# A nanobody against a glutaredoxin domain-containing protein

The target is a glutaredoxin domain-containing protein from Gammaproteobacteria.

Target sequence: MSIIRFILGRIILILNQLTLPKPVARTAEQQIQINQLTQQLSLYEMLACPYCVKVRREFFRLGLNITTVDVKKNPAEMDRLVQHGGKFQVPCLKIVAQDDTIWLYESEQIIQHVHALLET

Starting nanobody, numbered sequentially along the chain: QVQLQESGGGLVQPGGSLRLSCAASGRTSSPYVAGWFRQAPGKGREFVASILSPSDVTDYTDSVKGRFTISRDNAKNTMYLQMNNLKPEDTATYYCARGKTSFGRGGDEYVDHWGQGTQVTVSS

Predicted complex (target, then binder):
């Protein structure tokens, strides 16, 4: 890891923390319902990846409690992403259901997916 | 497991429209990625459009954006591709596809199930 990449990553994380959007306000009952909608989702990511930050900011704005998986910290999960998702690329949303698992790549597609879930 | 059958192909003049259908049989439960690929003679299959079930998130290759619309009817287990303002370069065999990963990575490597194909010819 180059020193330049490390410094840029720290800057991204600091700016993200200082500029967090205001999340949607909900009652506790509404939040429990939202959490049920998202309980089978996992975001495969790297903490300082700009596209991952973009997705996490939208999740925060929407008040979503989605599990994150840092593939740099979890080599076994990095292997799972490549083997089942098909390529080493983050962000990727793992969507688990009764019969199957879907690996949805691309930050814009991931954001559209969670917006659609909230409209149901 | 899942079987896919395309229909709706044909010969059309430039500027015309066609609607392709892909009927699915077997297990049709969500979630899945479904979409369309096309293959012109002498070329590889290329991605055209996809839709995610159940959220209906769509994706399109750049050359068809604004002209093609993918949709699905869950009650009929059928996916559609509405193709408007057709051009000669859209001439190809169109295949419907199902998989478990976003198709927007290029190529057909991660498709689990293919249809048989339906021919679309755009010619004056």
């Amino acid at each position: 890891m180059s020193i330049i990449r490390f410094i840029l990553g720290r800057i991204i994380l600091i700016l993200n923390q200082l500029t967090l959007p205001k999340p949607v306000a909900r009652t506790a009952e509404q939040q429990i319902q939202i959490n049920q909608l998202t309980q089978q989702l996992s975001l495969y990511e790297m903490l300082a990846c700009p596209y991952c930050v973009k997705v996490r900011r939208e999740f925060f704005r929407l008040g979503l409690n989605i599990t994150t998986v840092d593939v740099k910290k979890n080599p076994a999960e990095m292997d799972r992403l490549v083997q089942h998702g098909g390529k080493f690329q983050v962000p990727c949303l793992k969507i688990v259901a009764q019969d199957d698992t879907i690996w949805l790549y691309e930050s814009e597609q991931i954001i559209q997916h969670v917006h659609a879930l909230l409209e149901t | 497991q899942v079987q896919l059958q395309e229909s709706g192909g044909g010969l059309v003049q430039p500027g015309g429209s066609l609607r392709l259908s892909c009927a699915a049989s077997g297990r049709t439960s969500s979630p899945y990625v479904a979409g369309w690929f096309r293959q012109a003679p002498g070329k590889g299959r290329e991605f055209v459009a996809s839709i995610l079930s159940p959220s209906d998130v769509t994706d399109y290759t750049d050359s068809v954006k604004g002209r093609f619309t993918i949709s699905r009817d869950n009650a009929k287990n059928t996916m559609y591709l509405q193709m408007n303002n057709l051009k000669p370069e859209d001439t190809a065999t169109y295949y419907c596809a199902r998989g478990k990963t976003s198709f927007g990575r290029g190529g057909d490597e991660y498709v689990d199930h293919w249809g048989q194909g339906t021919q679309v010819t755009v010619s004056s």

All structures and effects on binding described here are computed predictions, not laboratory measurements.

## The CDR loops and the helix around target His113

Step 1 introduces P31E, D59E and T101D. In the starting design, the first template, binder Pro31 rests on target Ala97 and Ile102, and binder Asp59 on target Gln109. Binder Thr101 touches target Tyr105 and hydrogen-bonds to the backbone of target Gly85. In terms of predicted binding, the trio is a large setback. The variant cannot be placed reliably on the target. Added negative charge may be responsible, but no edit can be singled out.

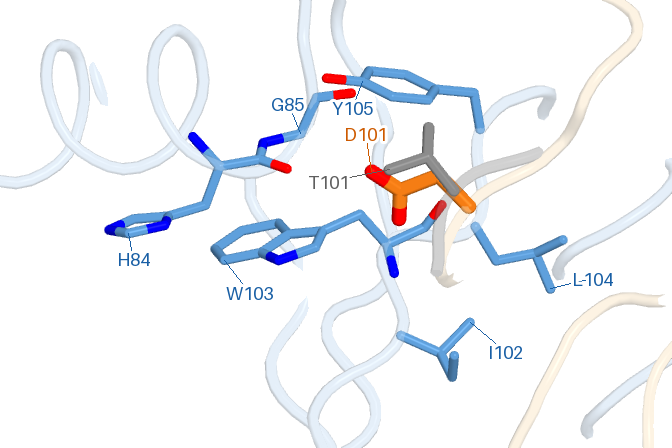
T101D, overlaid on the earlier pose near target Gly85, Trp103 and Tyr105, with the old side chain gray, the new one orange and target residues blue. In every panel, a dashed line is a polar contact in that particular model; the discussion ignores those that don't recur across predictions.

Step 2 makes S55P in CDR2, where the serine hydrogen-bonds to target His113. The S55P form is predicted to perform better and becomes the template. Proline gives up that bond but lies against target His113, Ala116 and Leu117, suggesting that this helix face rewards wider nonpolar contact.

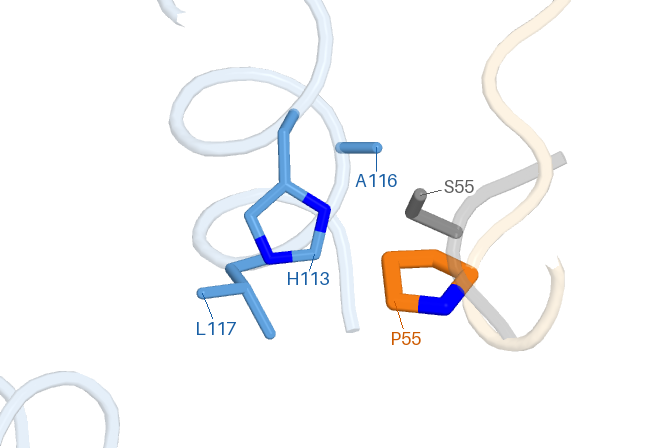
S55P beside target His113, Ala116 and Leu117.

## The target's strand and neighboring helix

Step 3 combines P31Y, L52A and S102D. Binder Pro31 and Leu52 touch target Ile102, and the leucine also meets target Leu104. Binder Ser102 hydrogen-bonds to the backbones of target Trp103 and Tyr105. This variant is expected to bind less tightly than the template, which stays. Aspartate keeps the backbone bonds and tyrosine meets target Ala97, but alanine only grazes target Leu104. Poorer cover of the hydrophobic strand is a plausible cause, though the edits are not separated.

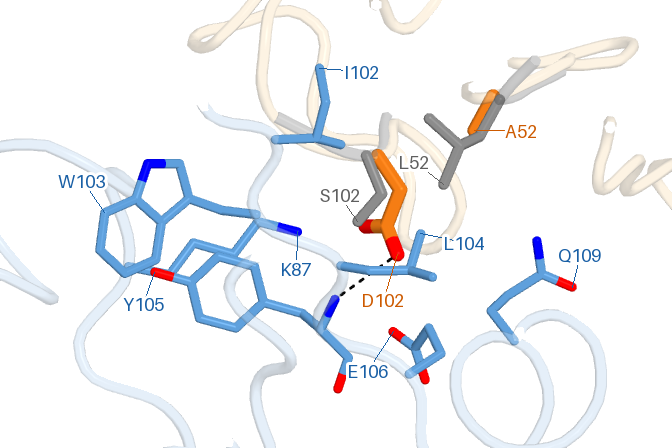
S102D and L52A along target Ile102, Trp103, Leu104 and Tyr105.

Step 4 tries S29Y, T58L and S102A. Binder Ser29 hydrogen-bonds to target Asp100, the backbone of binder Thr58 bonds to target Gln112, and binder Ser102 pairs with the target's strand. The model suggests that these edits leave affinity far lower than before. No dependable arrangement emerges, so contacts cannot show which edit does the harm.

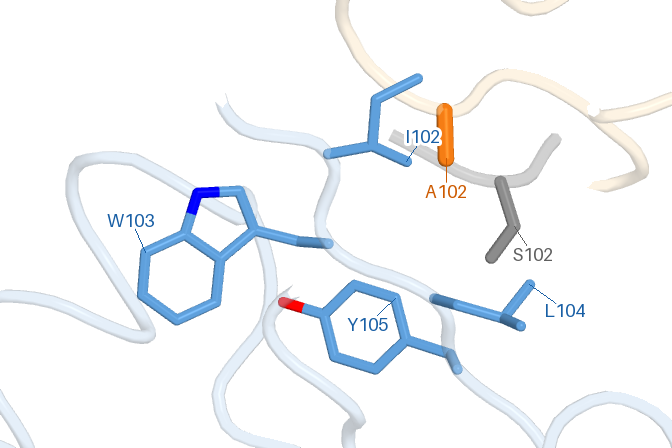
S102A near target Trp103, Leu104 and Tyr105.

Step 5 makes T58N alone, at the threonine whose backbone bonds to target Gln112. For computed binding, this is a step backward from the template. Asparagine merely brushes target Gln109 and Gln112, and binder Leu52 loses touch with target Ile102. Since the lost bond came from the backbone, threonine's branched side chain may help by holding the local shape.

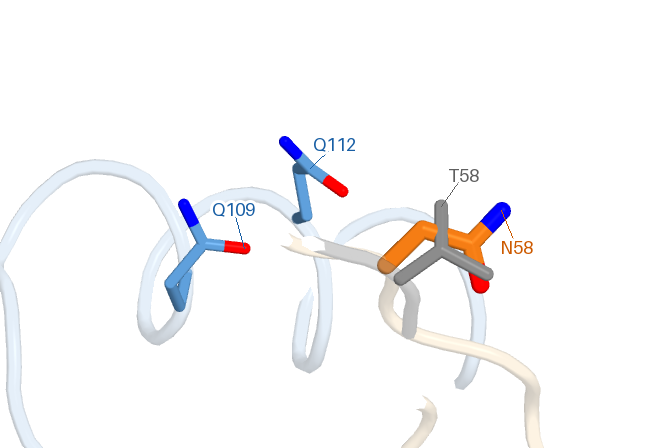
T58N beside target Gln109 and Gln112.

## Target Asp100 and the loop at Gly86

Step 6 places K100Y in CDR3. Binder Lys100 forms a salt bridge with target Asp100, touches target Ile102 and pairs backbones with target Trp103. In the model, the K100Y form performs far worse than the template. Tyrosine keeps the packing and the backbone bond but has no positive charge, which points to the missing salt bridge as the cause.

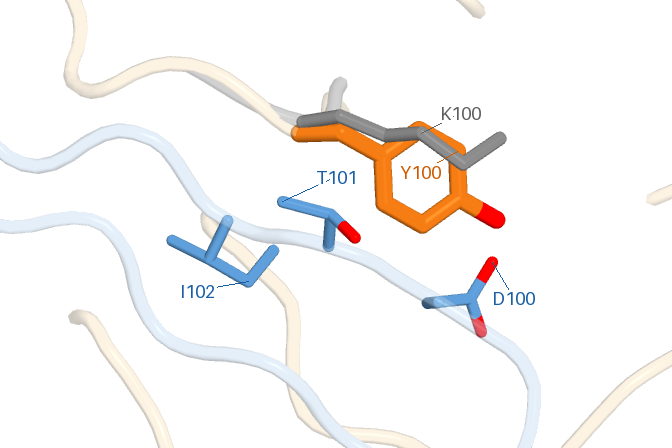
K100Y with target Asp100, Thr101 and Ile102.

Step 7 brings Y32W, D56E and Y110W. Binder Tyr32 skims target Ile102, binder Asp56 skims target Gln112 and Ala116, and binder Tyr110 rests on target Gly86. The variant is predicted to bind much less tightly than the template, and its placement is uncertain. Every replacement is larger, so crowding is possible, but no contacts confirm it.

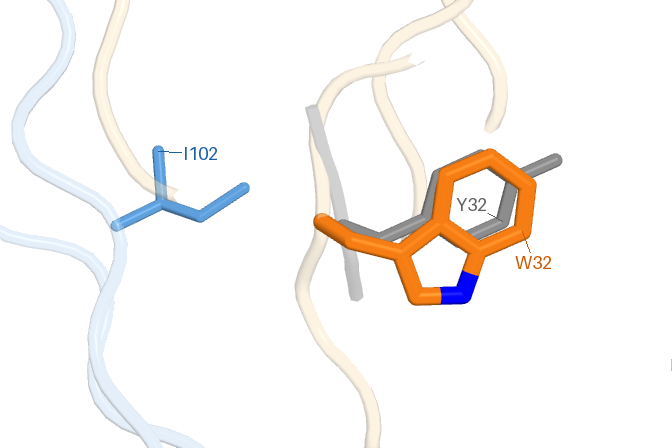
Y32W next to target Ile102.

Step 8 tests Y110Q, replacing the ring that lies on target Gly86. The model suggests that this leaves affinity about where it was, and the template keeps its tyrosine. Glutamine makes only faint contact with target Gly85 and Gly86, so the ring's packing probably contributes little.

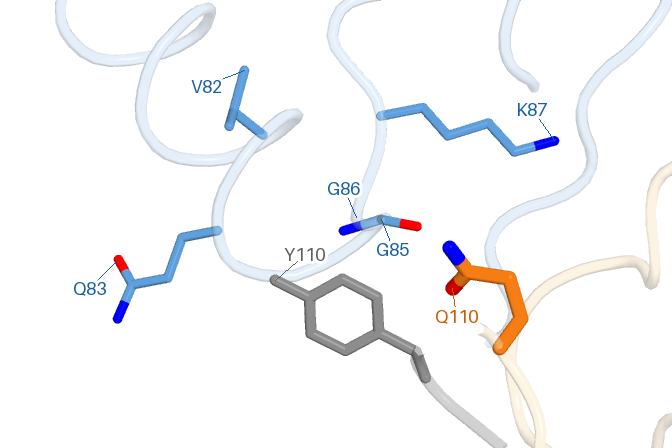
Y110Q near target Gly85, Gly86 and Lys87.

## Across the target's loops, strand and helix

Step 9 combines S29Y, P31A and P55T. Binder Ser29 bonds to target Asp100, binder Pro31 touches target Ile102, and binder Pro55 covers target His113, Ala116 and Leu117. In terms of predicted binding, the set is an improvement, and all three edits enter the template. Tyrosine now leans on target Asp100, while alanine keeps the contact with target Ile102. Threonine, with both a methyl and a hydroxyl, preserves proline's helix contacts and restores the hydrogen bond to target His113. That may explain the gain, although the credit cannot be divided.

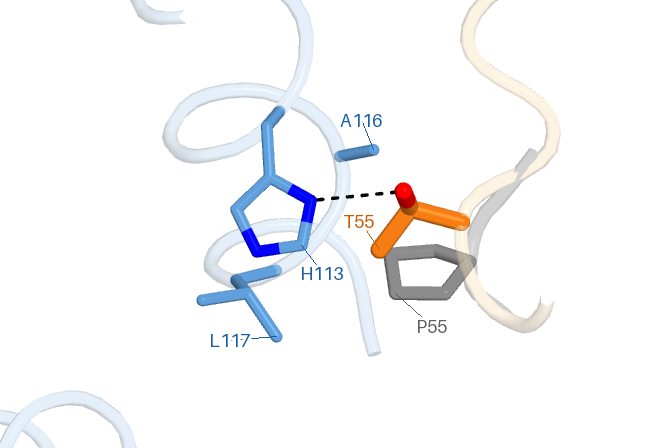
P55T against target His113, Ala116 and Leu117.

Step 10 introduces Y29F, S102Y and G106V. Binder Tyr29 lies on target Asp100, binder Ser102 bonds to the strand backbone, and binder Gly106 just reaches target Lys87. Against the target, this form is computed to perform far worse than the template. It finds no convincing position. Extra bulk at two small CDR3 residues might disturb the strand pairing.

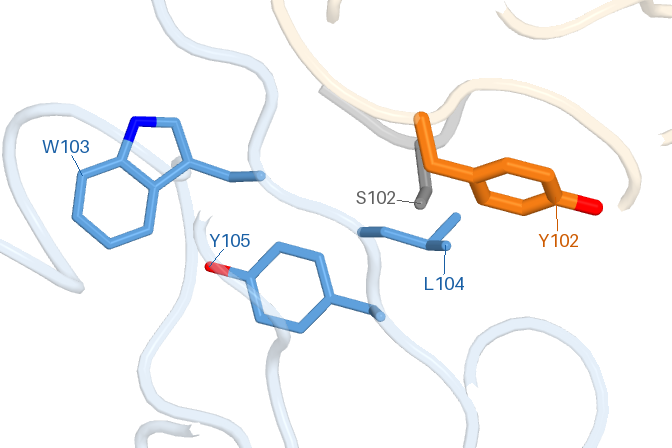
S102Y alongside target Trp103, Leu104 and Tyr105.

Step 11 makes Y29K, L52Y and Y110Q. Binder Tyr29 touches target Asp100, binder Leu52 spans target Ile102 and His113, and binder Tyr110 bonds to the backbone of target Gly86. The variant is expected to bind about as tightly as the template and is not adopted. Lysine gains a salt bridge to target Asp100 and the new tyrosine also reaches target Ile95, while glutamine loses the backbone bond. The effects may cancel, or each may be small.

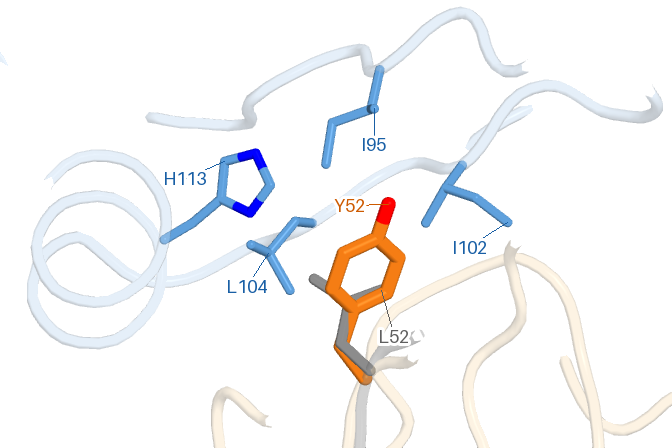
L52Y among target Ile95, Ile102, Leu104 and His113.

Step 12 tries L52S, S102L and R105W. Binder Leu52 contacts target Ile102 and His113, binder Ser102 pairs with the strand, and binder Arg105 forms a salt bridge with target Glu106. The model puts affinity far lower than before and offers no trustworthy complex. Losing a hydrophobic contact, losing a charge pair and crowding the strand could each contribute.

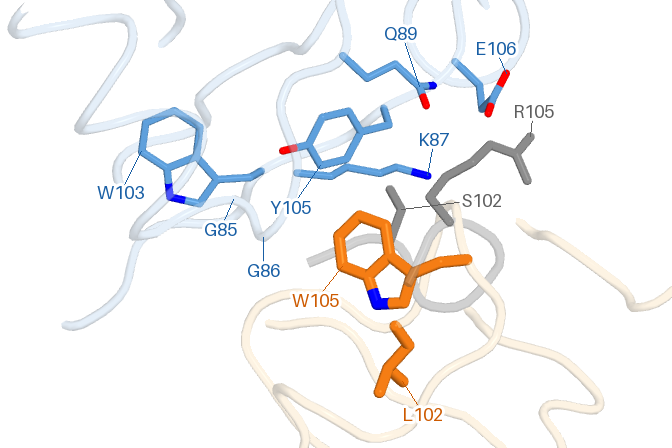
R105W and S102L near target Lys87, Trp103, Tyr105 and Glu106.

Step 13 brings S30F, A31S and D59I. Binder Ser30 hydrogen-bonds to target Ala97 and Asp100, binder Ala31 touches target Ile102, and binder Asp59 meets target Gln109. For modelled binding, this is a large step backward from the template. The geometry is too uncertain to explain why, though phenylalanine may fit poorly against the target's polar turn.

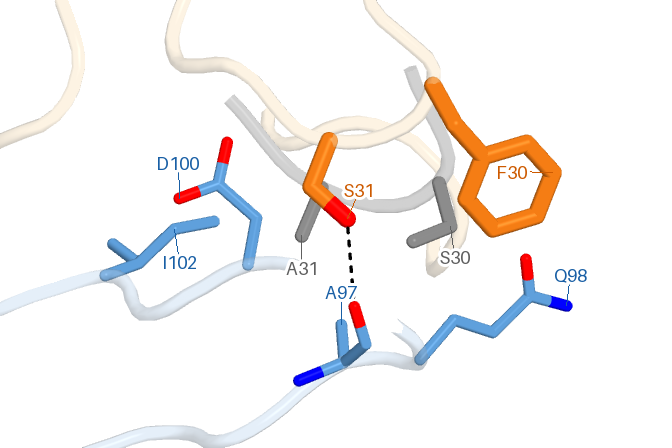
S30F and A31S by target Ala97, Gln98, Asp100 and Ile102.

## Around target Gly85, Gln112 and Gln98

Step 14 makes T101N. Binder Thr101 hydrogen-bonds to the backbones of target Gly85 and Trp103. The T101N form is predicted to perform worse than the template. Asparagine bonds to the backbones of target His84 and Gly85 and still touches target Trp103, but no longer bonds to it. Threonine's shape probably suits this site beside the strand better.

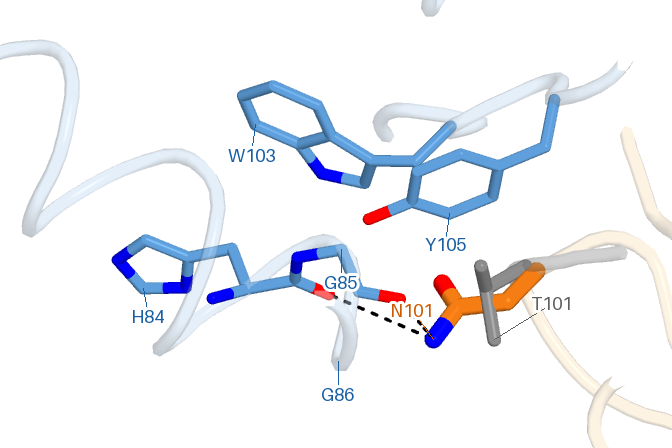
T101N with target His84, Gly85, Trp103 and Tyr105.

Step 15 tests V57I, where the binder's valine lies against target Gln109, Gln112 and His113. This variant is expected to bind more tightly and becomes the template. Isoleucine keeps only target Gln112 and His113, so its own contacts do not explain the gain. Elsewhere, binder Ser30 gains a hydrogen bond to target Gln98, the backbone of binder Ala31 bonds to target Asp100, and binder Thr101 meets target Tyr105. The larger side chain may subtly reseat the nanobody.

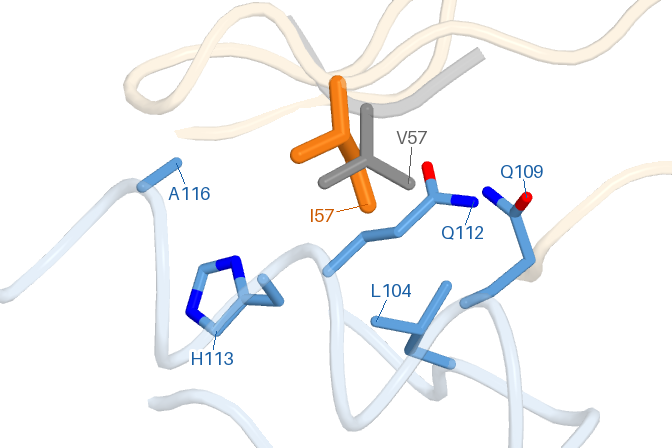
V57I beside target Gln109, Gln112 and His113.

Step 16 makes S30A. Binder Ser30 touches target Ala97, bonds to target Gln98 and, through its backbone, to target Asp100. The model suggests that affinity stays about where it was, so the template is unchanged. Alanine loses the bond to target Gln98 but still touches it and keeps the backbone bond, implying that the hydroxyl is dispensable.

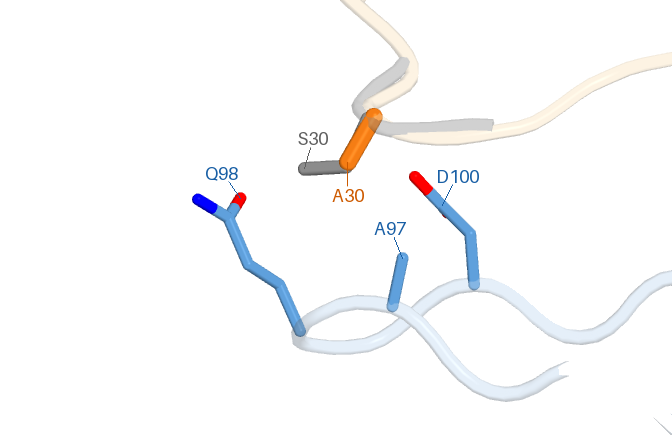
S30A near target Ala97, Gln98 and Asp100.

## The whole interface

The best design carries S29Y, P31A, S55T and V57I relative to the start. It is predicted to bind far better than the starting nanobody, with moderate confidence in the modelled interface.

Final sequence: QVQLQESGGGLVQPGGSLRLSCAASGRTYSAYVAGWFRQAPGKGREFVASILSPTDITDYTDSVKGRFTISRDNAKNTMYLQMNNLKPEDTATYYCARGKTSFGRGGDEYVDHWGQGTQVTVSS

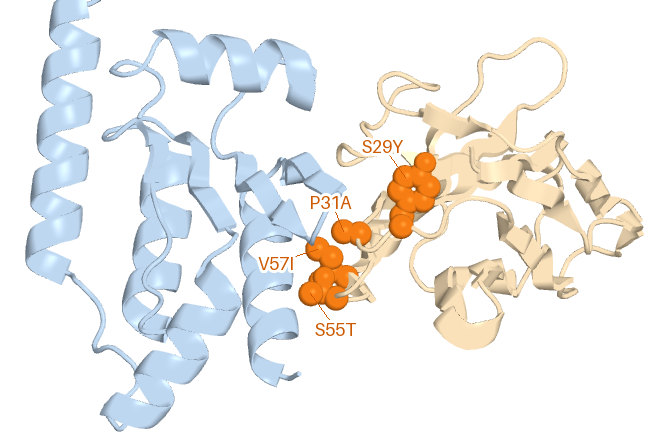
The final complex, with the target pale blue, the binder pale orange and side chains that differ from the start as orange spheres.

The predictions favor a CDR3 that pairs with the target's strand at Trp103. Binder position 100 appears to need a positive charge facing target Asp100, and binder 101 prefers threonine to asparagine. Serine is the safest choice at binder 102, although its replacements all fared worse only in company with other edits.

On the target's helix, the predictions favor a compact residue at binder 55 that reaches target Ala116 and Leu117, perhaps also bonding to target His113, together with binder Ile57 and Thr58. Binder 52 seems to want a sizeable hydrophobic side chain over target Ile102. In CDR1, the favored design sets binder Tyr29 against target Asp100, followed by small residues at 30 and 31. Binder 110 accepts glutamine as well as tyrosine.

The model argues against removing the charge of binder Lys100 and, less certainly, against shrinking binder Leu52, adding several acidic groups at once or putting bulky side chains where small residues meet the target's backbone.